# Side-chain changes in a minibinder against a DUF2283 protein

The target is a DUF2283 domain-containing protein from Cyanophyceae.

Target sequence: MKIDFDSEVDAAYLQLDDAKIIESEEVVPGVIFDFNEHGGVVGVEILGMKKKDPRHLLSLKIPFHNPDERKAFESFLMEHALA

Starting minibinder sequence: NMSYEEKVVSEKEYDELMEETQETMDKLEALLNEMDPKDPNLADYKEDLEVAQLGVRRFDKFYREGKTGDAARMHARVSGLRDILRKYIDKILQ

Predicted structure:
Amino acid sequence: MKIDFDSEVDAAYLQLDDAKIIESEEVVPGVIFDFNEHGGVVGVEILGMKKKDPRHLLSLKIPFHNPDERKAFESFLMEHALA
Amino acid sequence: NMSYEEKVVSEKEYDELMEETQETMDKLEALLNEMDPKDPNLADYKEDLEVAQLGVRRFDKFYREGKTGDAARMHARVSGLRDILRKYIDKILQ
């Protein structure tokens, strides 16, 4: 999993998979899931990341491949959402 | 279906999305300023308006920097956000 953060526009991107993005859906305000051709989630974009409750972000059903990916996201939120 | 990494946003597509989305955001903002401040939907509408504004800034940045795949992805994303705001405008005007 790769996490990109653009502090200029307060946007984070979680790349869960290298597969190509075919379709996107906003699942809650400012959180967009990107899907491959098979309906799998390959990325998650968070717009307005610093204004969102980290606990709400962690409650989303982001399909991490393993617990280490989830822990990496938790560490990312602790570093940036508390700033 | 072609992936965003294979797409290039034309100048026409950039201009149209920027104009149409700005018009939609301006229209929704004006309507929200006139809404009952106790309307239970107001907070959600304001949040999605702000999200669209950030999305437009991110799209514009990728486009101007020549990050073609990222710009194509953001073009689709901002188009979706604009469509959500249009639905809110329609609901408010009913």
């Amino acid at each position: 999993m790769k996490i990109d953060f653009d502090s200029e526009v307060d946007a984070a991107y979680l790349q869960l998979d290298d597969a190509k993005i075919i379709e996107s859906e906003e699942v809650v305000p400012g959180v967009i899931f990107d899907f491959n051709e098979h309906g799998g989630v390959v990325g998650v974009e968070i717009l307005g990341m610093k204004k969102k409750d980290p606990r709400h972000l962690l409650s989303l059903k982001i399909p991490f491949h393993n617990p280490d990916e989830r822990k990496a996201f938790e560490s990312f939120l602790m570093e940036h959402a508390l700033a | 279906n072609m992936s965003y990494e294979e797409k290039v946003v034309s100048e026409k597509e950039y201009d149209e999305l920027m104009e149409e989305t700005q018009e939609t955001m301006d229209k929704l903002e004006a309507l929200l300023n006139e809404m009952d401040p106790k309307d239970p939907n107001l907070a959600d509408y304001k949040e999605d308006l702000e999200v669209a504004q950030l999305g437009v800034r991110r799209f514009d940045k990728f486009y101007r920097e020549g990050k073609t795949g990222d710009a194509a992805r953001m073009h689709a994303r901002v188009s979706g956000l604009r469509d959500i705001l249009r639905k809110y405008i329609d609901k408010i005007l009913q």

Every structure described here, like every gain, loss or unchanged outcome, is computed rather than measured.

## Round 1: R58I

The change R58I, in the binder's second helix, is predicted to be damaging. In the starting design, which is the first baseline, R58 forms salt bridges with target D4, D6 and E45 and rests against V9 and A11. With isoleucine, the binder cannot be placed reliably. A short hydrocarbon side chain probably lacks the reach and charge that this acidic patch calls for, and R58 stays.

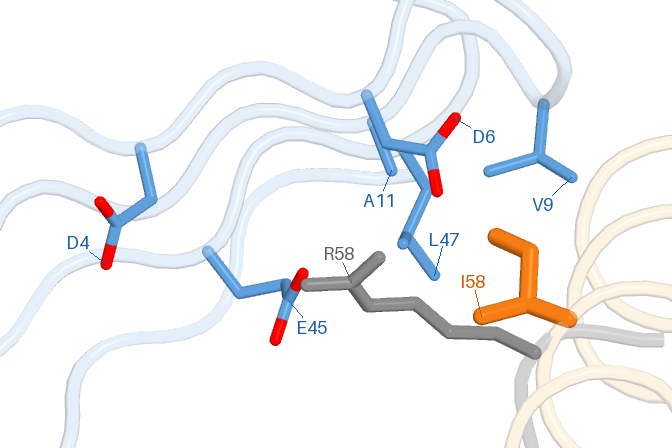
R58I, with the old side chain in gray, the new one in orange, and target D4, D6, V9, A11, E45 and L47 in blue. Throughout, dashed lines are the polar contacts of just the one model drawn; only those that persist from model to model count as bonds in the text.

## Round 2: R58N and K61Y

Predicted binding is weaker when R58N and K61Y are made together. Binder K61, a helical turn beyond R58, pairs with target D6 and E8, so the changes remove neighboring positive charges that face carboxylates. Neither asparagine nor tyrosine can replace those salt bridges, which may be why no dependable pose emerges. The separate costs are unknown, and both changes are dropped.

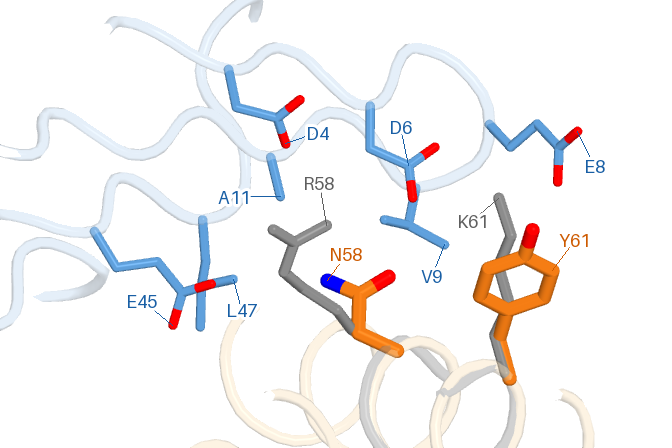
R58N and K61Y, laid onto the baseline pose near target D4, D6, E8, V9 and E45.

## Round 3: R58Q and R73I

Combining R58Q with R73I is predicted to destabilize the complex. Binder R73, in the third helix, lies against target Y13 and shares target E45 with R58 as a salt-bridge partner. The variant's position on the target is uncertain. Loss of positive charge is again a plausible cause, though it cannot be assigned to either site alone. The baseline keeps both arginines.

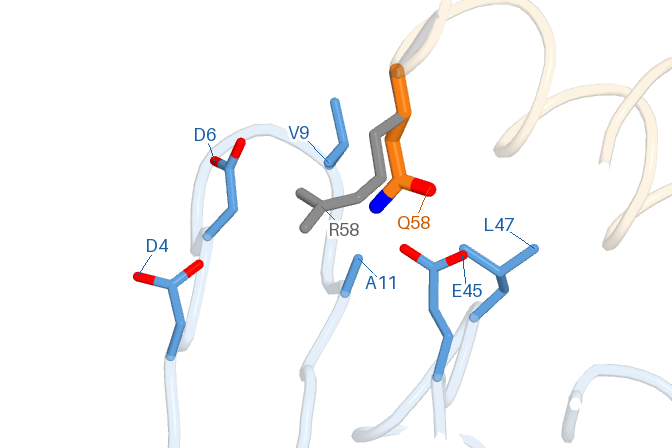
R58Q, superimposed on the baseline pose beside target D4, D6, V9, A11 and E45.

## Round 4: V51Q

The V51Q variant is expected to be a weaker binder. In the second helix, binder V51 sits against target G30 and L47, a largely nonpolar surface. Glutamine leaves the docking unresolved, perhaps because its amide would have to shed water there without finding a good hydrogen-bond partner. Valine is retained.

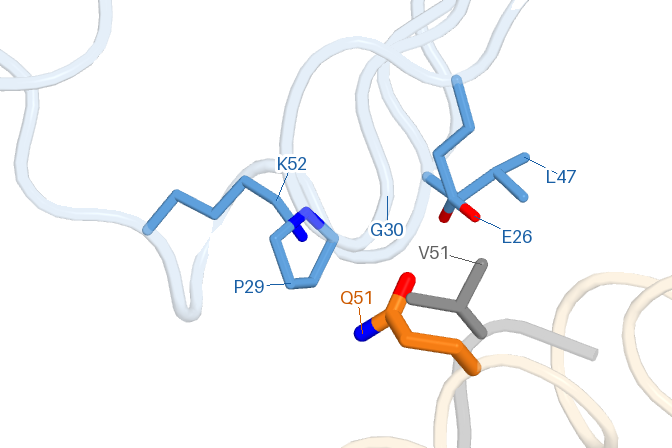
V51Q with target E26, P29, G30, L47 and K52.

## Round 5: R73W

R73W is predicted to be harmful. Tryptophan could in principle lie against target Y13 as the binder's arginine does, but it cannot form the salt bridge to target E45, and no convincing complex is obtained. The lost charge, the rigid bulk of the ring, or both may be responsible. The starting design remains the baseline.

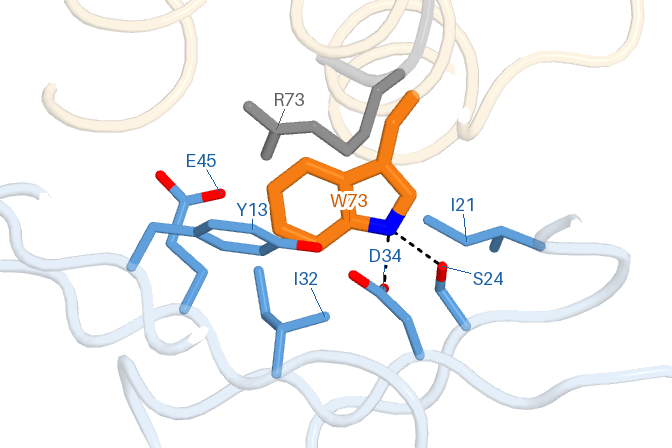
R73W among target Y13, I21, S24, I32, D34 and E45.

## Round 6: L54A

L54A, in the second helix, is predicted to be advantageous. Binder L54 only grazes target V9, L47 and G48, and alanine keeps a light touch on the last two. Nearby, binder K61 gains packing against target D6, while binder R58 loses its salt bridge to that residue.

The leucine evidently supplies little packing, and a smaller side chain may let the helix settle more comfortably, although the contacts do not establish this. L54A enters the baseline.

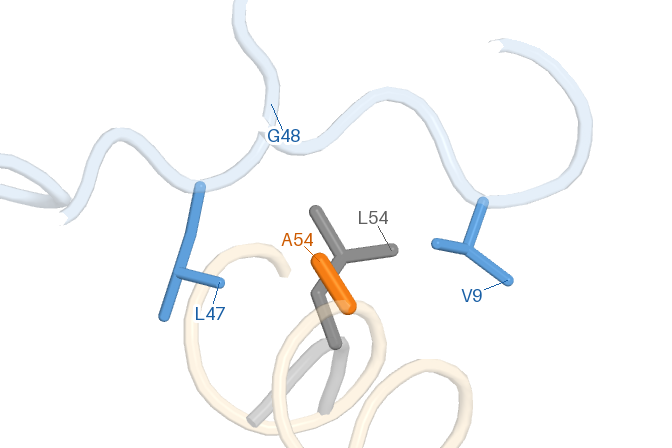
L54A opposite target V9, L47 and G48.

## Round 7: F62V

With F62V, predicted binding is weaker than for the new baseline. Binder F62, in the second helix, makes only marginal contact with target D4, yet the valine variant has no well-defined placement. So faint a contact does not explain the result. The ring may support the binder's own structure, and it is kept.

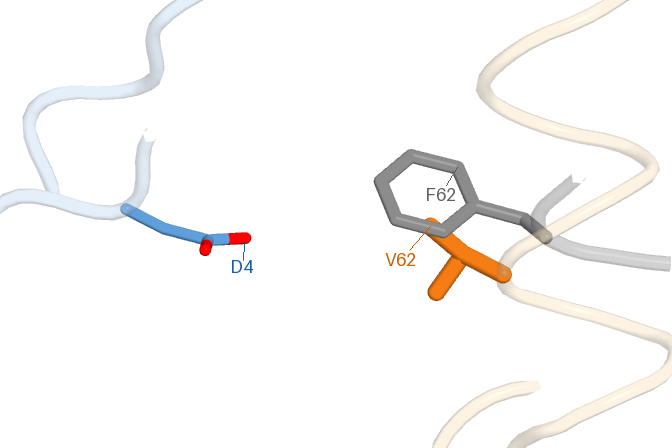
F62V near target D4.

## Round 8: A54V and R57F

Together, A54V and R57F are predicted to be severely damaging. In the baseline's second helix, A54 brushes target L47 and G48, and R57 leans on target V9. The variant yields no trustworthy pose. Valine may bring back unwelcome bulk at position 54, while phenylalanine removes a positive charge near an acidic target loop. Either could contribute, and neither is carried forward.

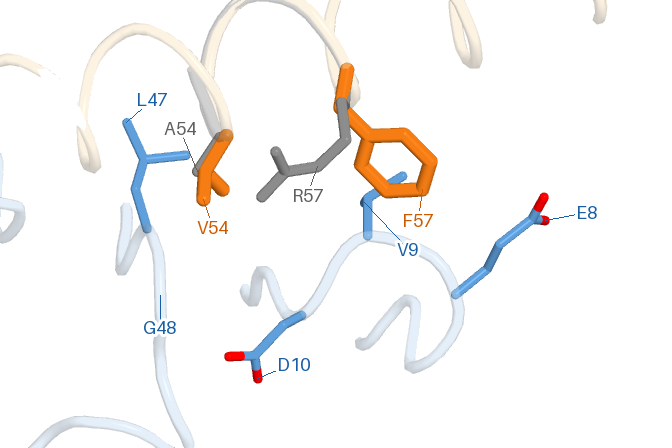
A54V and R57F, laid onto the baseline pose with target E8, V9, D10, L47 and G48.

## Round 9: S3Q and I84K

The pair S3Q and I84K is predicted to stabilize the complex greatly. In the binder's N-terminal loop, Q3 contacts target K20 as serine did. In the third helix, I84 scarcely reaches target E26, whereas K84 forms a salt bridge with it. Binder R58 also gains a hydrogen bond to the backbone of target D4, although binder D70 now brings a like charge close to that residue.

The new salt bridge is an attractive explanation, particularly as target E26 also lies near the binder's acidic D48, but its effect is not isolated. Both changes join the baseline.

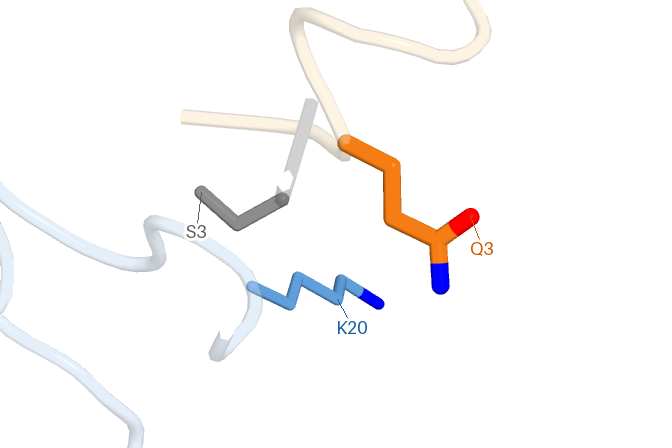
S3Q beside target K20, with the previous binder laid onto the new pose.

## Round 10: K7M

K7M is predicted to be harmless, with no clear benefit. Neither lysine nor methionine at this binder loop position holds a persistent contact with the target, which probably accounts for the indifference. The hydrogen bond from binder R58 to the backbone of target D4 disappears without evident cost. The baseline keeps K7.

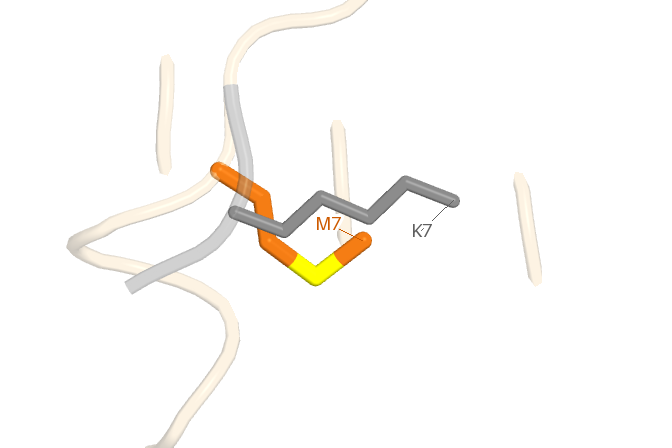
K7M, with no target residue close enough to be drawn.

## Round 11: R77I

The R77I variant is expected to be a much stronger binder. In the third helix, R77 forms salt bridges with target D34 and E45, hydrogen-bonds to S24 and touches I32. Isoleucine gives up the polar interactions and packs against S24 and I32. Meanwhile, binder Y4 gains a backbone-to-backbone hydrogen bond with target I21 and settles against I22 and E23. Binder V51 loses contact with target L47, and binder R58 loses its salt bridge and hydrogen bond to target D4.

Salt bridges must repay the cost of stripping water from their charges. A compact nonpolar residue may suit the surface around target I32 better, and may also let the N-terminal loop meet the target's strand. R77I is carried forward.

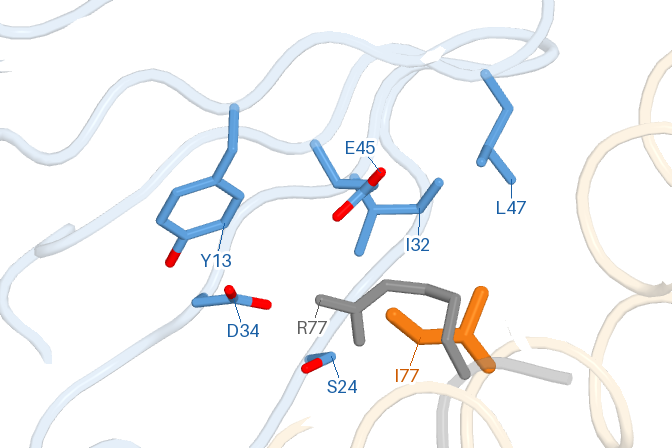
R77I with target Y13, S24, I32, D34, E45 and L47.

## Round 12: Y4L and V51F

Making Y4L and V51F together is predicted to be harmful. Binder Y4 lies along target I21, I22 and E23 and hydrogen-bonds to the backbones of I21 and S24, whereas leucine keeps no lasting contact. Binder F51 retains valine's contacts with target P29 and G30 and extends to L47 and G48.

Along the second helix, binder E47 leaves target P29, and binder A54 and R58 leave target L47, with R58 gaining a salt bridge to target D4 and packing on V9 and E45. A released loop or a helix displaced by the larger ring could explain the loss. The baseline stands.

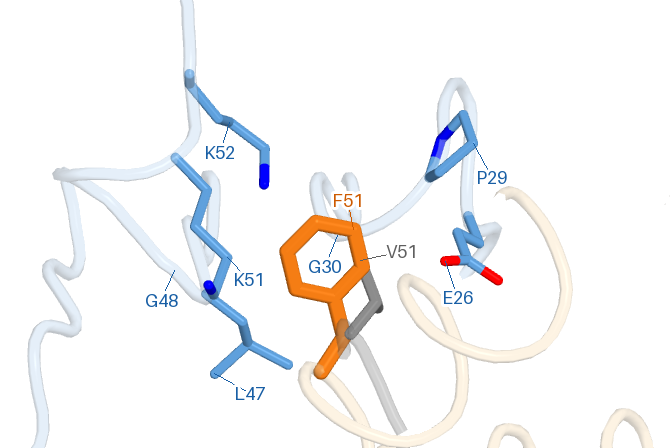
V51F facing target P29, G30, L47 and G48, with E26, K51 and K52 also drawn.

## Round 13: Q3N

Q3N is predicted to be tolerated, leaving binding about the same. Binder Q3 now touches target K20 and I22, and the shorter asparagine reaches only K20. Binder R73 also loses its contact with target I21. These contacts appear to contribute little, and Q3 stays in the baseline.

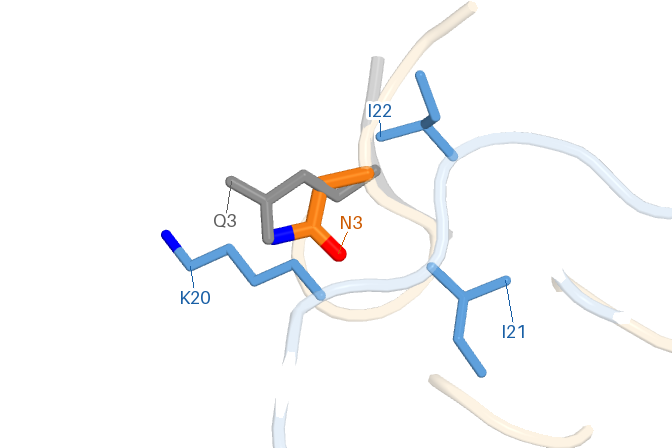
Q3N alongside target K20, I21 and I22.

## Round 14: A54N and K84V

Predicted binding is far weaker with A54N and K84V. Binder A54 rests on target L47 in the baseline, and binder K84 pairs with target E26. The variant cannot be docked with any certainty. It puts a larger, polar group at a nonpolar contact and removes a salt bridge, so both changes are plausible causes. Neither is adopted.

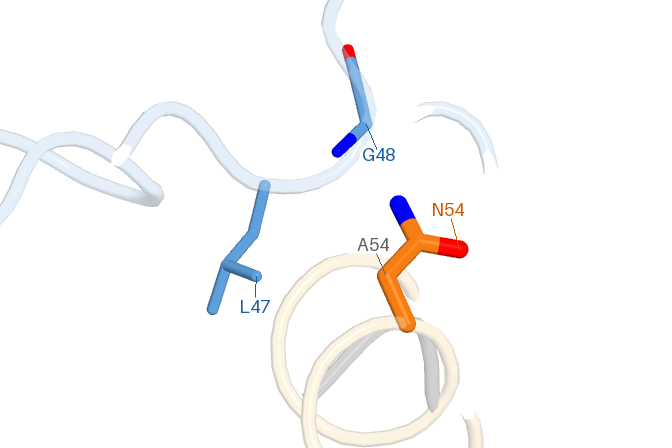
A54N, overlaid on the baseline pose next to target L47 and G48.

## Round 15: E50Q

E50Q leaves predicted binding essentially unchanged. Binder E50, in the second helix, forms a salt bridge with target K51, which glutamine hardly contacts. This ion pair seems to be worth little, as is common when water competes for both charges. The baseline retains E50.

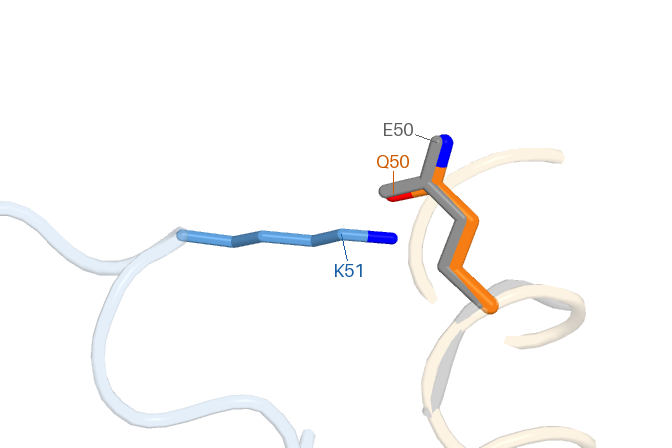
E50Q and target K51.

## Round 16: G55Y

G55Y is predicted to destabilize the complex severely. Binder G55, in the second helix, only skims target L47, while tyrosine presses on target I32, E45 and L47. Binder R58 trades its contact with target L47 for packing on V9 and E45 and a salt bridge to D6. Binder K61 leaves target V9, and binder Y4 loses its backbone hydrogen bond with target I21.

The ring probably acts as a wedge, adding local contacts while disturbing the fit elsewhere. Glycine is kept.

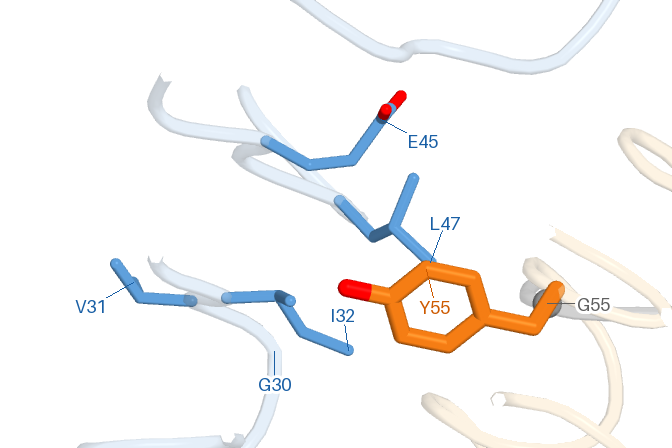
G55Y with target G30, V31, I32, E45 and L47.

## The design with S3Q, L54A, R77I and I84K

The best design of the series is the baseline reached in round 11. It is expected to be a much stronger binder than the start, and its interface is modelled with confidence.

Final sequence: NMQYEEKVVSEKEYDELMEETQETMDKLEALLNEMDPKDPNLADYKEDLEVAQAGVRRFDKFYREGKTGDAARMHAIVSGLRDKLRKYIDKILQ

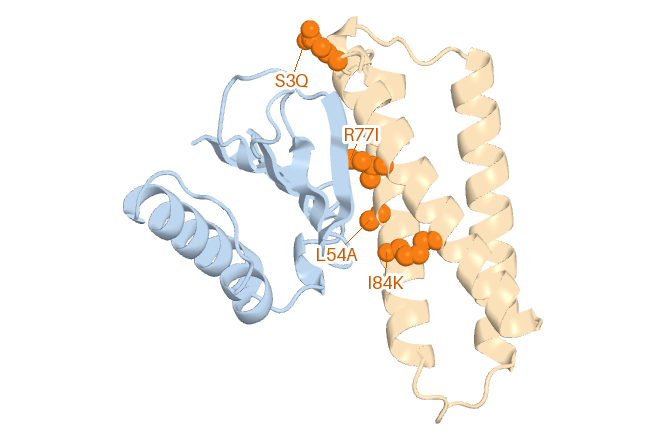
The whole final complex, with the target in pale blue, the binder in pale orange and the side chains that differ from the start as orange spheres.

## What the target wants from a binder

The predictions favor long, positively charged side chains opposite the target's acidic residues. Binder R58 pairs with target E45, binder K61 with target D6 and E8, binder R73 with target D34 and E45, and binder K84 with target E26. Single changes support the arginines, while the evidence for the lysines comes only from paired changes.

Toward the middle of the site, they favor compact, nonpolar residues: binder V51 on target P29 and G30, binder A54 and G55 by target L47, and binder I77 on target S24 and I32. They also favor keeping binder F62, despite its slight contact, and probably binder Y4, which lies along target I21 to S24. Binder positions 3, 7 and 50 accept the alternatives tried.

The changes to avoid, on these predictions, are uncharged replacements for binder R58 or R73, a polar residue such as glutamine at 51, bulk at 54 or 55, and a return to arginine at 77, even though it offers more salt bridges.